Side-chain requirements of a nanobody against acylphosphatase

The nanobody covers a patch of acylphosphatase in which the face of a helix lies beside two glycine-containing loops. This surface offers both nonpolar side chains to pack against and backbone groups available for hydrogen bonding.

Target sequence: MTDTGESVRARILVSGHVQGVGYRAFTCRMAASRGVTGHVENLDGGQVAVDAEGNRGVLEEFLSDLKKGPVGSRVTQVQVEWSRATGRSQAFTIKQ

Starting nanobody sequence: DVQLVESGGGLVQPGGSLRLSCAASGFTISDYMSGWFRQAPGKEREFIGSILVKLNFTFYAVSEKGRFTISRDNSKNTLYLQMNSLRPEDTAVYYCAARDASSPSKSSDYWGQGTLVTVSS

Structure prediction before any mutation:
């Protein structure tokens, strides 16, 4: 039995010129507009980490947003680890 | 052919207000994600806020604290930055920028030449 509405988790690492350019605010807004839950944070060293949960198809669209990024950013790499949703997130927030 | 031209910068006293304009030509501003940045002497370029193309949403840097408002007038093909309660720390060159919504992630952004805002008594 396949449940196409089943939630999954994506742990995402974004590399490039992605800090100081509004990337976290952009990520939060795109997640809210798509119903994705989780959080985003800046990492030491210049990367952005995103931990997101939602429908697989929705998360794929969300990943496309993250690969494009906001004006002023340059995304050079996006790494994704897919896993089972935790179900713990109720909203999408900015950490730090 | 794509061009962004900022205007409205100048000298303003602390506590004052200023409205910056960013006139777009060669493209329709509503088809682009666009936003405002600034760079103070000796500092890295700082994000202020952007407006999303399709949703007409704005989003701002966490530190902005509601003093600045971005708006767009599609009939004039112009993006605005309203700045209130200005402080000496707001002294910077202000830039607008735009990214084609249909472009690949590696495409270049378009930037204006900047307009200087000086906040001083």
């Amino acid at each position: 039995m396949t449940d196409t509405g089943e939630s999954v988790r994506a742990r995402i690492l974004v590399s490039g010129h992605v800090q100081g350019v509004g990337y976290r605010a952009f990520t939060c807004r795109m997640a809210a507009s798509r119903g994705v839950t989780g959080h985003v944070e800046n990492l030491d060293g210049g990367q952005v980490a995103v931990d997101a949960e939602g429908n697989r198809g929705v998360l794929e669209e969300f990943l496309s947003d993250l690969k494009k990024g906001p004006v002023g950013s340059r995304v050079t790499q996006v790494q994704v680890e897919w896993s089972r949703a935790t179900g713990r997130s109720q909203a999408f927030t900015i950490k730090q | 052919d794509v061009q962004l031209v900022e205007s409205g910068g100048g000298l303003v006293q602390p506590g004052g207000s200023l409205r910056l304009s960013c006139a777009a030509s060669g493209f329709t501003i509503s088809d682009y994600m666009s936003g405002w940045f600034r760079q103070a002497p000796g500092k890295e370029r700082e994000f202020i806020g952007s407006i999303l193309v399709k949703l007409n949403f704005t989003f701002y840097a966490v530190s902005e604290k509601g003093r600045f408002t971005i708006s767009r007038d599609n009939s004039k093909n112009t993006l605005y930055l309203q700045m209130n309660s200005l402080r000496p720390e707001d002294t910077a060159v202000y830039y607008c920028a735009a990214r084609d919504a249909s472009s690949p992630s590696k495409s270049s952004d378009y930037w204006g030449q900047g307009t200087l805002v000086t906040v001083s008594s």

Residues are numbered sequentially along each chain, without an antibody numbering scheme. On the target, the helix presents A25, F26, R29 and M30, the loop before it carries V21 and G22, and the other loop runs from G69 through P70, V71 and G72 to S73. All structures and binding effects described here are computed, and none has been measured. Each trial makes one or two swaps in the working design, meaning the best variant so far, and is judged against it.

Trial 1. G35I, in CDR1, lowers predicted affinity. The glycine only grazes target V71, and with isoleucine the nanobody can no longer be placed reliably on the target. A branched side chain may need more room than this position allows. The starting sequence remains the working design.

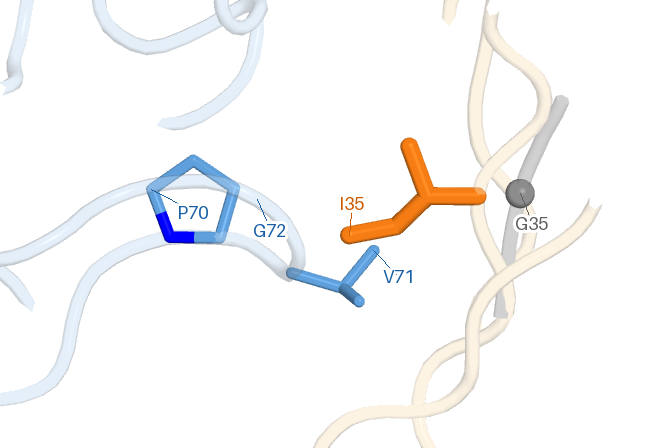
G35I laid onto the earlier design's pose, with the old residue in gray, the new side chain in orange and target P70, V71 and G72 in blue. The close-ups each come from a single predicted structure, whose polar contacts are dashed; only those that persist from model to model count as bonds in the text.

Trial 2. The CDR3 swap D109V gives a poorer predicted binder. Aspartate rests against target V71 and hydrogen-bonds to the backbone of target G72. The variant has no dependable modelled complex, but a valine side chain cannot form that bond, which plausibly accounts for the loss.

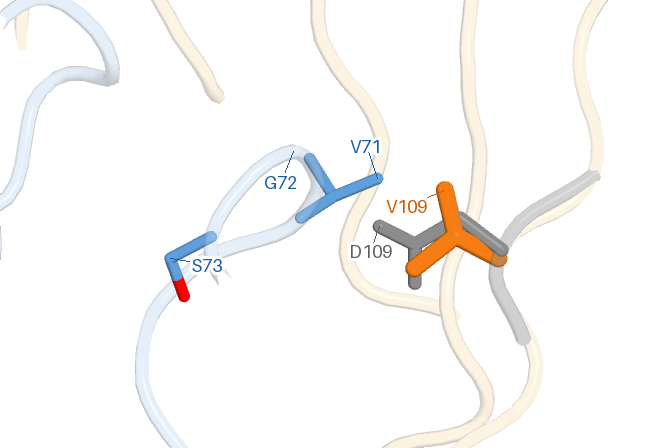
D109V laid onto the earlier design's pose, beside target V71, G72 and S73.

Trial 3. With F57E in CDR2 and D109A in CDR3, predicted affinity decreases. The swaps remove an aromatic ring that lies against target R29 and the carboxylate that bonds to target G72, and the new binding geometry is uncertain. Losing the aspartate could be enough, as trial 2 suggests, so the effect of the glutamate is unknown.

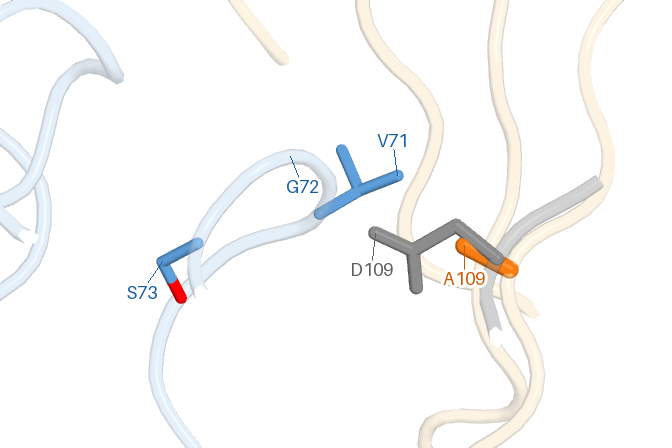
D109A overlaid on the earlier design's pose, with target V71, G72 and S73.

Trial 4. Combining D100F and D109K in CDR3 has a negative predicted effect. Binder D100 bonds to target K68 through its own backbone, which phenylalanine could in principle still do. Lysine at 109, however, replaces a short hydrogen-bond acceptor with a long, positively charged donor. That swap is the likelier cause, although the variant cannot be positioned well enough to tell.

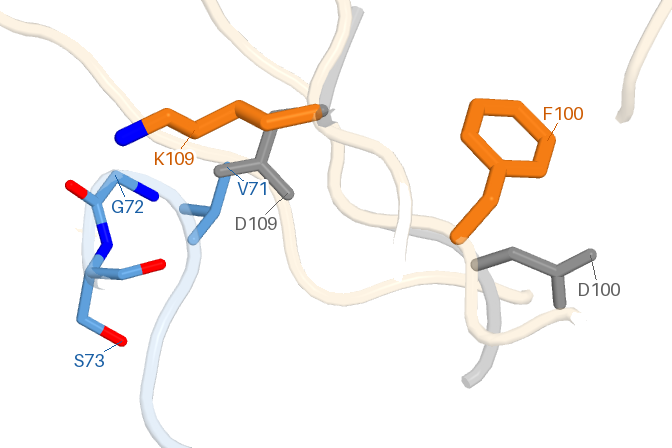
D109K and D100F laid onto the earlier design's pose, with target V71, G72 and S73.

Trial 5. For T58H in CDR2 with R99E in CDR3, predicted affinity is lower. Binder T58 has no consistent partner, whereas R99 hydrogen-bonds to the backbone of target K68, G69, P70 and S73, bonds to the S73 side chain and lies against P70 and V71. No clear binding mode emerges for the variant. Glutamate cannot donate hydrogen bonds as arginine does, which probably matters more than the histidine.

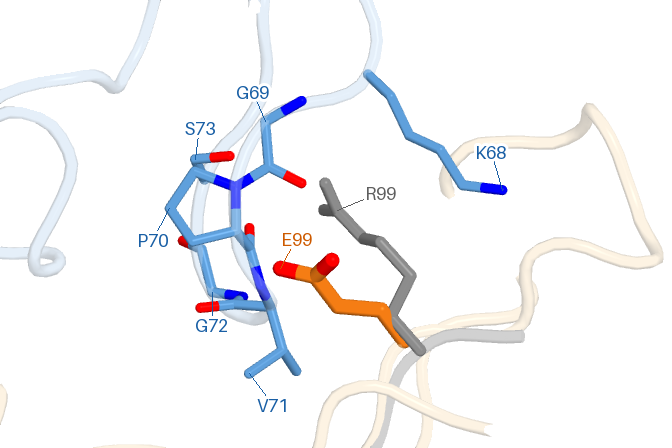
R99E overlaid on the earlier design's pose, with target K68 through S73.

Trial 6. M33W, in CDR1, decreases predicted affinity. Methionine nestles against target F26, P70 and V71, where helix and loop meet. The tryptophan variant has no reliable placement, perhaps because a rigid double ring cannot fit where a slender, flexible chain does.

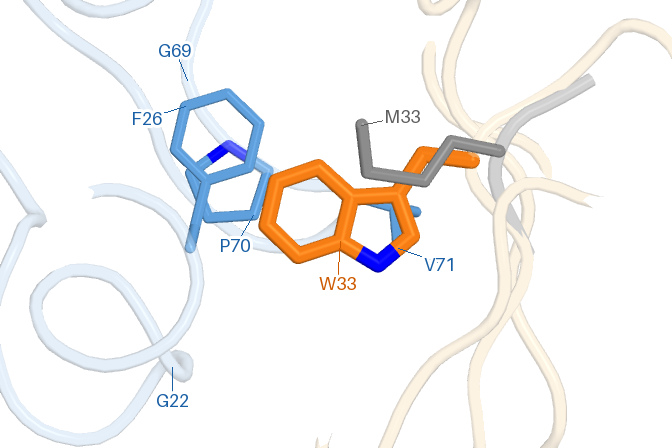
M33W laid onto the earlier design's pose, among target residues including F26, P70 and V71.

Trial 7. With S50A in CDR2 and K106G in CDR3, predicted affinity is much higher. Direct contacts change little: position 50 loses a faint touch on target V71, and position 106, previously without a steady partner, brushes target R74. Elsewhere, binder F57 gains contact with target M30 and S33, and binder F59 with target P70. Binder L52 loses its packing against target M30, and binder A101 its backbone bond to target K68. Trimming these side chains may let the nanobody settle differently, but neither swap can be credited alone. Both enter the working design.

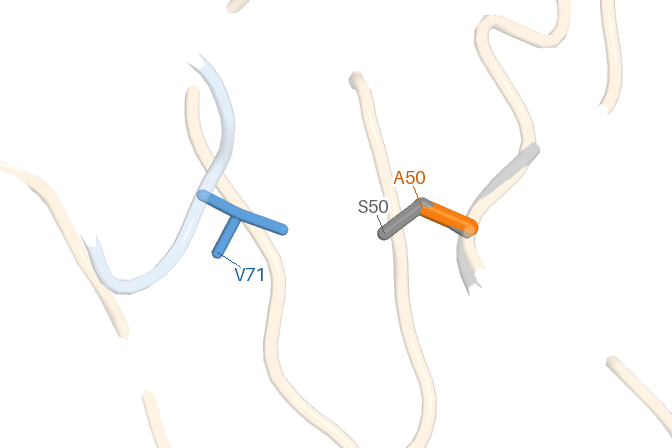
S50A, shown with target V71.

Trial 8. M33I together with the CDR3 swap A101S makes a much poorer predicted binder. Where methionine fits against target F26, P70 and V71, isoleucine only skims the last two. Position 101 stays in marginal contact with target K68. Binder R99 gains a bond to target S73, and binder S105 packs against target V75 and bonds to its backbone, but these additions apparently cannot replace the lost nonpolar fit.

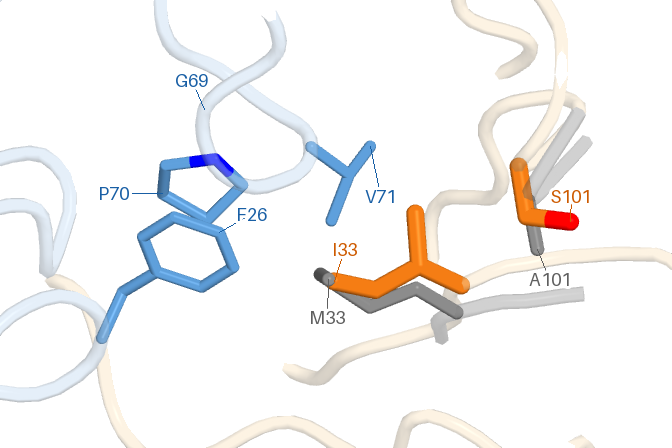
M33I and A101S, with target F26, G69, P70 and V71.

Trial 9. M33V and T58K lower predicted affinity sharply. Valine is probably too short to reach target F26, P70 and V71 as methionine does. Binder T58 now lies just within reach of target R29, so lysine might also bring charge repulsion. The modelled complex is too uncertain to separate these explanations.

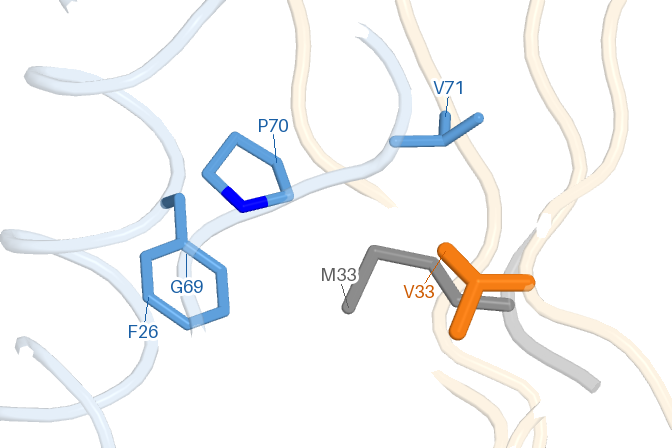
M33V, with target F26, G69, P70 and V71.

Trial 10. The predicted effect of R99K with G106K is strongly negative, and the variant finds no well-defined position on the target. Lysine keeps the charge at 99 but lacks the broad guanidinium group suited to bridging the backbone of target K68, G69, P70 and S73. However, G106K, near target R74, undoes part of trial 7, so either swap may contribute.

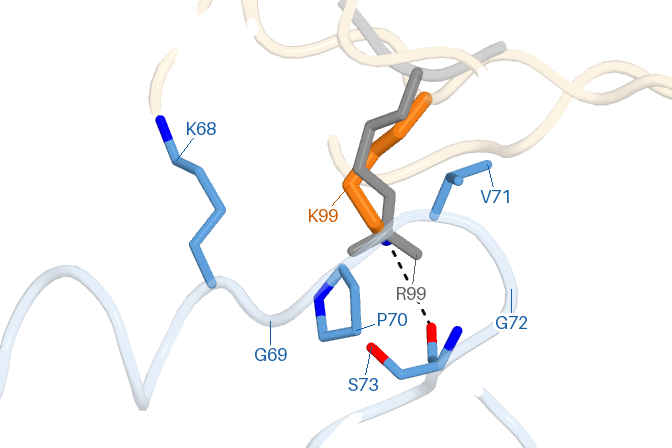
R99K, with target K68 through S73.

Trial 11. When M33H is paired with R99Y, predicted affinity decreases greatly. Histidine puts a polar ring in place of the methionine that meets target F26, P70 and V71, while tyrosine is unlikely to reproduce the arginine's bonds to the target backbone. Both are plausible causes, and the variant's own contacts cannot be established.

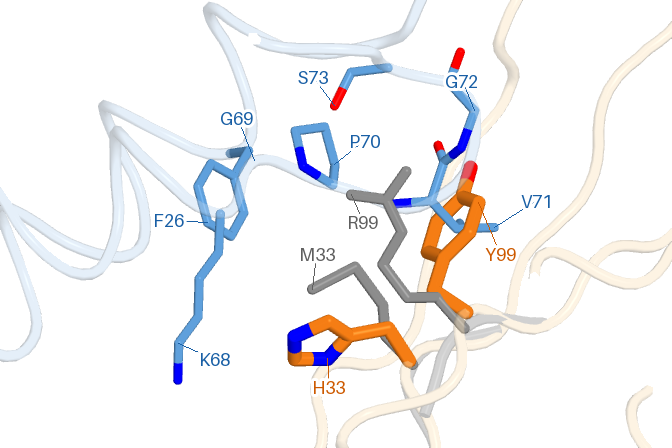
R99Y and M33H laid onto the earlier design's pose, with target F26 and K68 through S73.

Trial 12. A97F, at the base of CDR3, yields far lower predicted affinity. Alanine makes only glancing contact with target V71, and phenylalanine leaves the binding geometry unresolved. Any space beside the alanine seems too small for an aromatic ring.

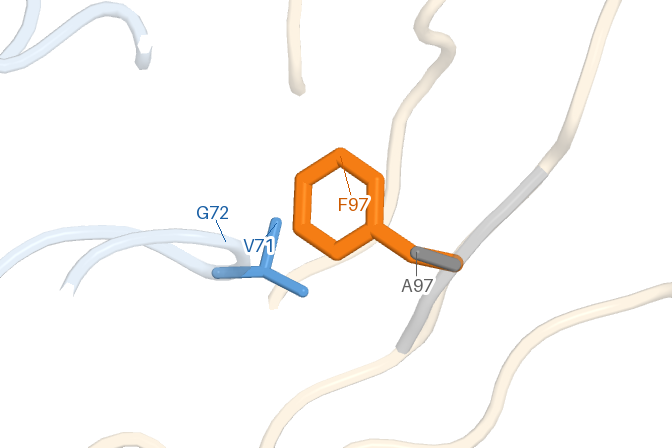
A97F overlaid on the earlier design's pose, with target V71 and G72.

Trial 13. A97V gives a poorer predicted binder. Valine presses against target V71, which alanine only grazes, so the contacts alone do not explain the loss. Taken with the larger penalty for phenylalanine, the result suggests that added bulk crowds this position, and that closer contact need not mean a better fit.

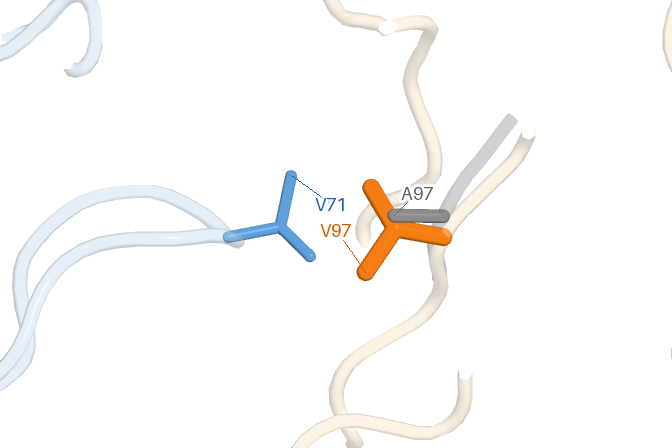
A97V, shown with target V71.

Trial 14. With F59Y in CDR2 and D109F, predicted affinity is much lower. Binder F59 spans target A25, F26, R29 and P70, and an added hydroxyl could be costly to bury there. Phenylalanine at 109 removes the acceptor for the target G72 backbone. No trustworthy complex is obtained, and because replacing D109 is unfavorable on its own in trial 2, the tyrosine cannot be judged separately.

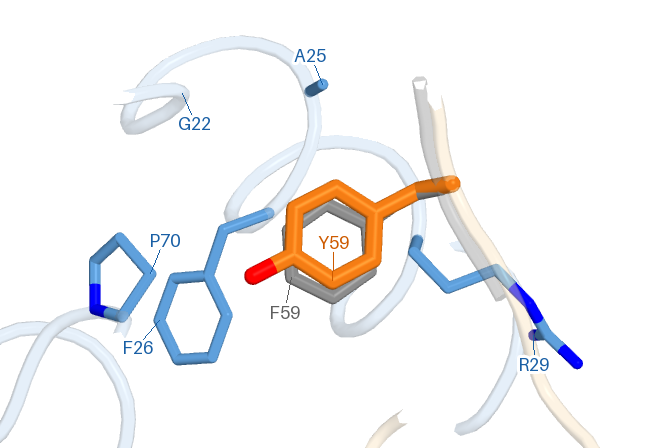
F59Y laid onto the earlier design's pose, with target G22, A25, F26, R29 and P70.

Trial 15. The CDR2 swaps K54R and F57W have a negative predicted effect. Neither residue at 54 engages the target consistently, and tryptophan at 57 meets target R29, M30 and S33 just as phenylalanine does. The larger ring gains no new partner, and the contacts leave the decrease unexplained.

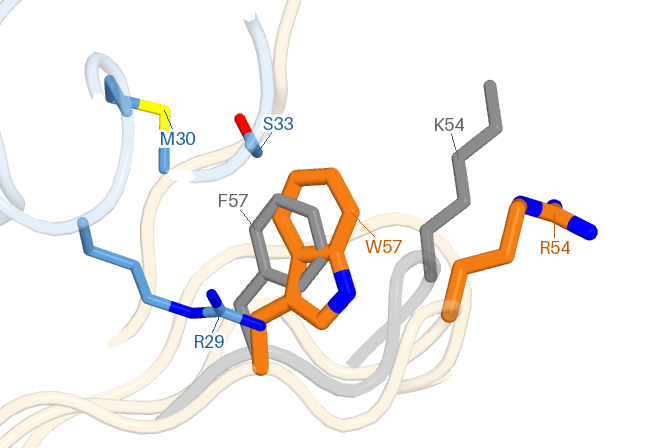
F57W and K54R, with target R29, M30 and S33.

Trial 16. M33I alone greatly decreases predicted affinity. Close packing against target F26, P70 and V71 gives way to faint contact with F26, G69 and V71, and new bonds from binder S105 to the backbone of target K68 and V75 do not compensate. A loss like that in trial 8 therefore occurs without A101S. Since isoleucine and methionine are both nonpolar and similar in size, shape and reach are the likely difference.

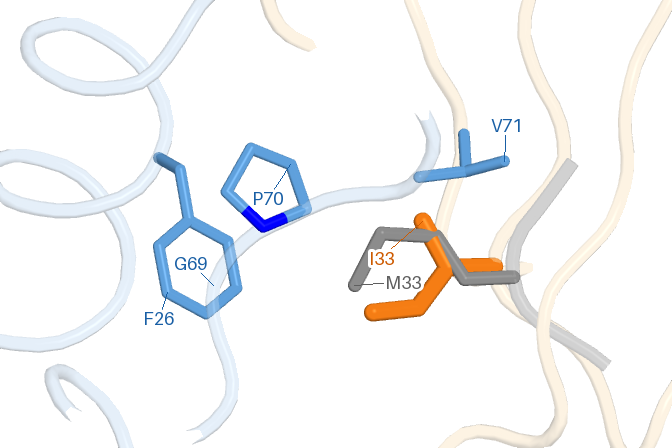
M33I, with target F26, G69, P70 and V71.

Trial 17. F57T increases predicted affinity. Threonine keeps the contact with target R29 and gives up those that phenylalanine makes with target M30 and S33, so added packing cannot explain the gain. A small, uncharged polar residue may sit more easily than a ring beside this part of the helix, which would also agree with trial 15. F57T joins S50A and K106G in the working design.

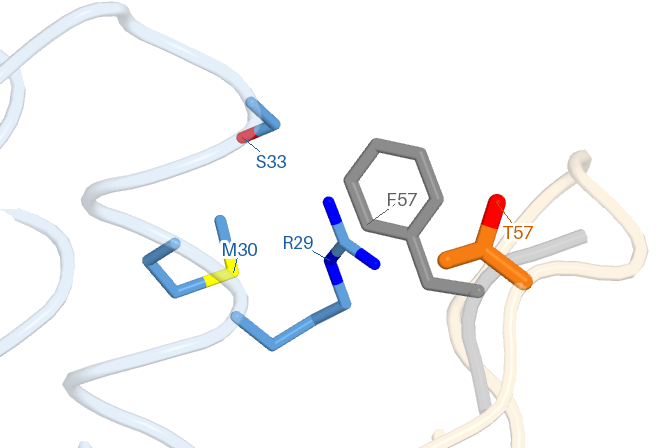
F57T, with target R29, M30 and S33.

Trial 18. The CDR1 swap S34M produces a better predicted binder. Serine and methionine both make only marginal contact with target V71, so the interface offers no direct explanation. This position usually faces the core of a nanobody, where methionine might steady CDR1 and the neighboring M33. The swap is retained.

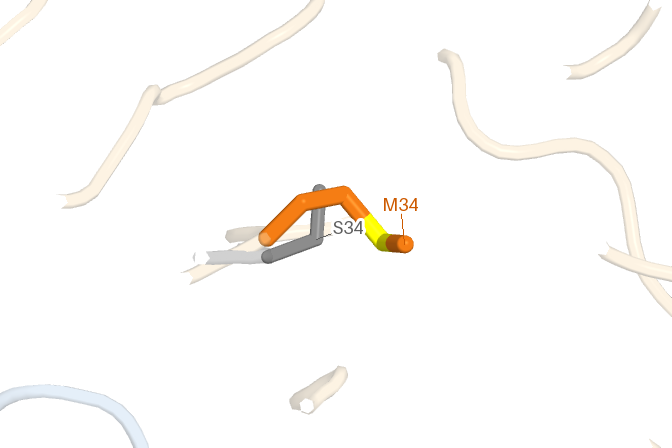
Close-up of S34M, with no target residue near enough to be drawn.

The best design overall carries S34M, S50A, F57T and K106G. Its predicted affinity is much higher than that of the starting nanobody, and its interface is modelled with confidence.

Final nanobody sequence: DVQLVESGGGLVQPGGSLRLSCAASGFTISDYMMGWFRQAPGKEREFIGAILVKLNTTFYAVSEKGRFTISRDNSKNTLYLQMNSLRPEDTAVYYCAARDASSPSGSSDYWGQGTLVTVSS

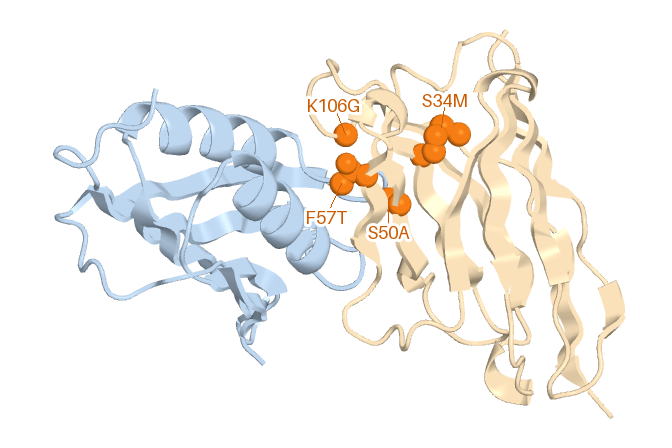
The whole final complex, with the target in pale blue, the binder in pale orange and the side chains that differ from the start as orange spheres.

The predictions favor a binder that combines nonpolar packing around target P70 and V71 with hydrogen bonds to the surrounding backbone. At binder position 33 they favor flexible, unbranched methionine, which also reaches target F26. At 109 they favor aspartate, bonded to target G72, and at 99 arginine, bonded along the target backbone between K68 and S73, although the evidence for arginine comes only from paired swaps.

Around this center, binder F59 bridges the target's helix and loop, while binder T57 and L52 meet target R29 and M30, respectively. The framework also contributes in the final model: F37 and W111 lie against the target's V71–G72 stretch, F47 against target V21 and G22, and V62 against target R24 and I94, though no trial tests these framework positions.

Beyond those contacts, the predictions prefer threonine to an aromatic ring at binder position 57, methionine to serine at 34, and alanine at 50 together with glycine at 106. They disfavor added bulk at 35 and 97, branched or aromatic residues at 33, and variants that give up R99 or D109. On this surface, predicted affinity appears to depend more on side-chain shape and well-placed hydrogen bonds than on filling every available space.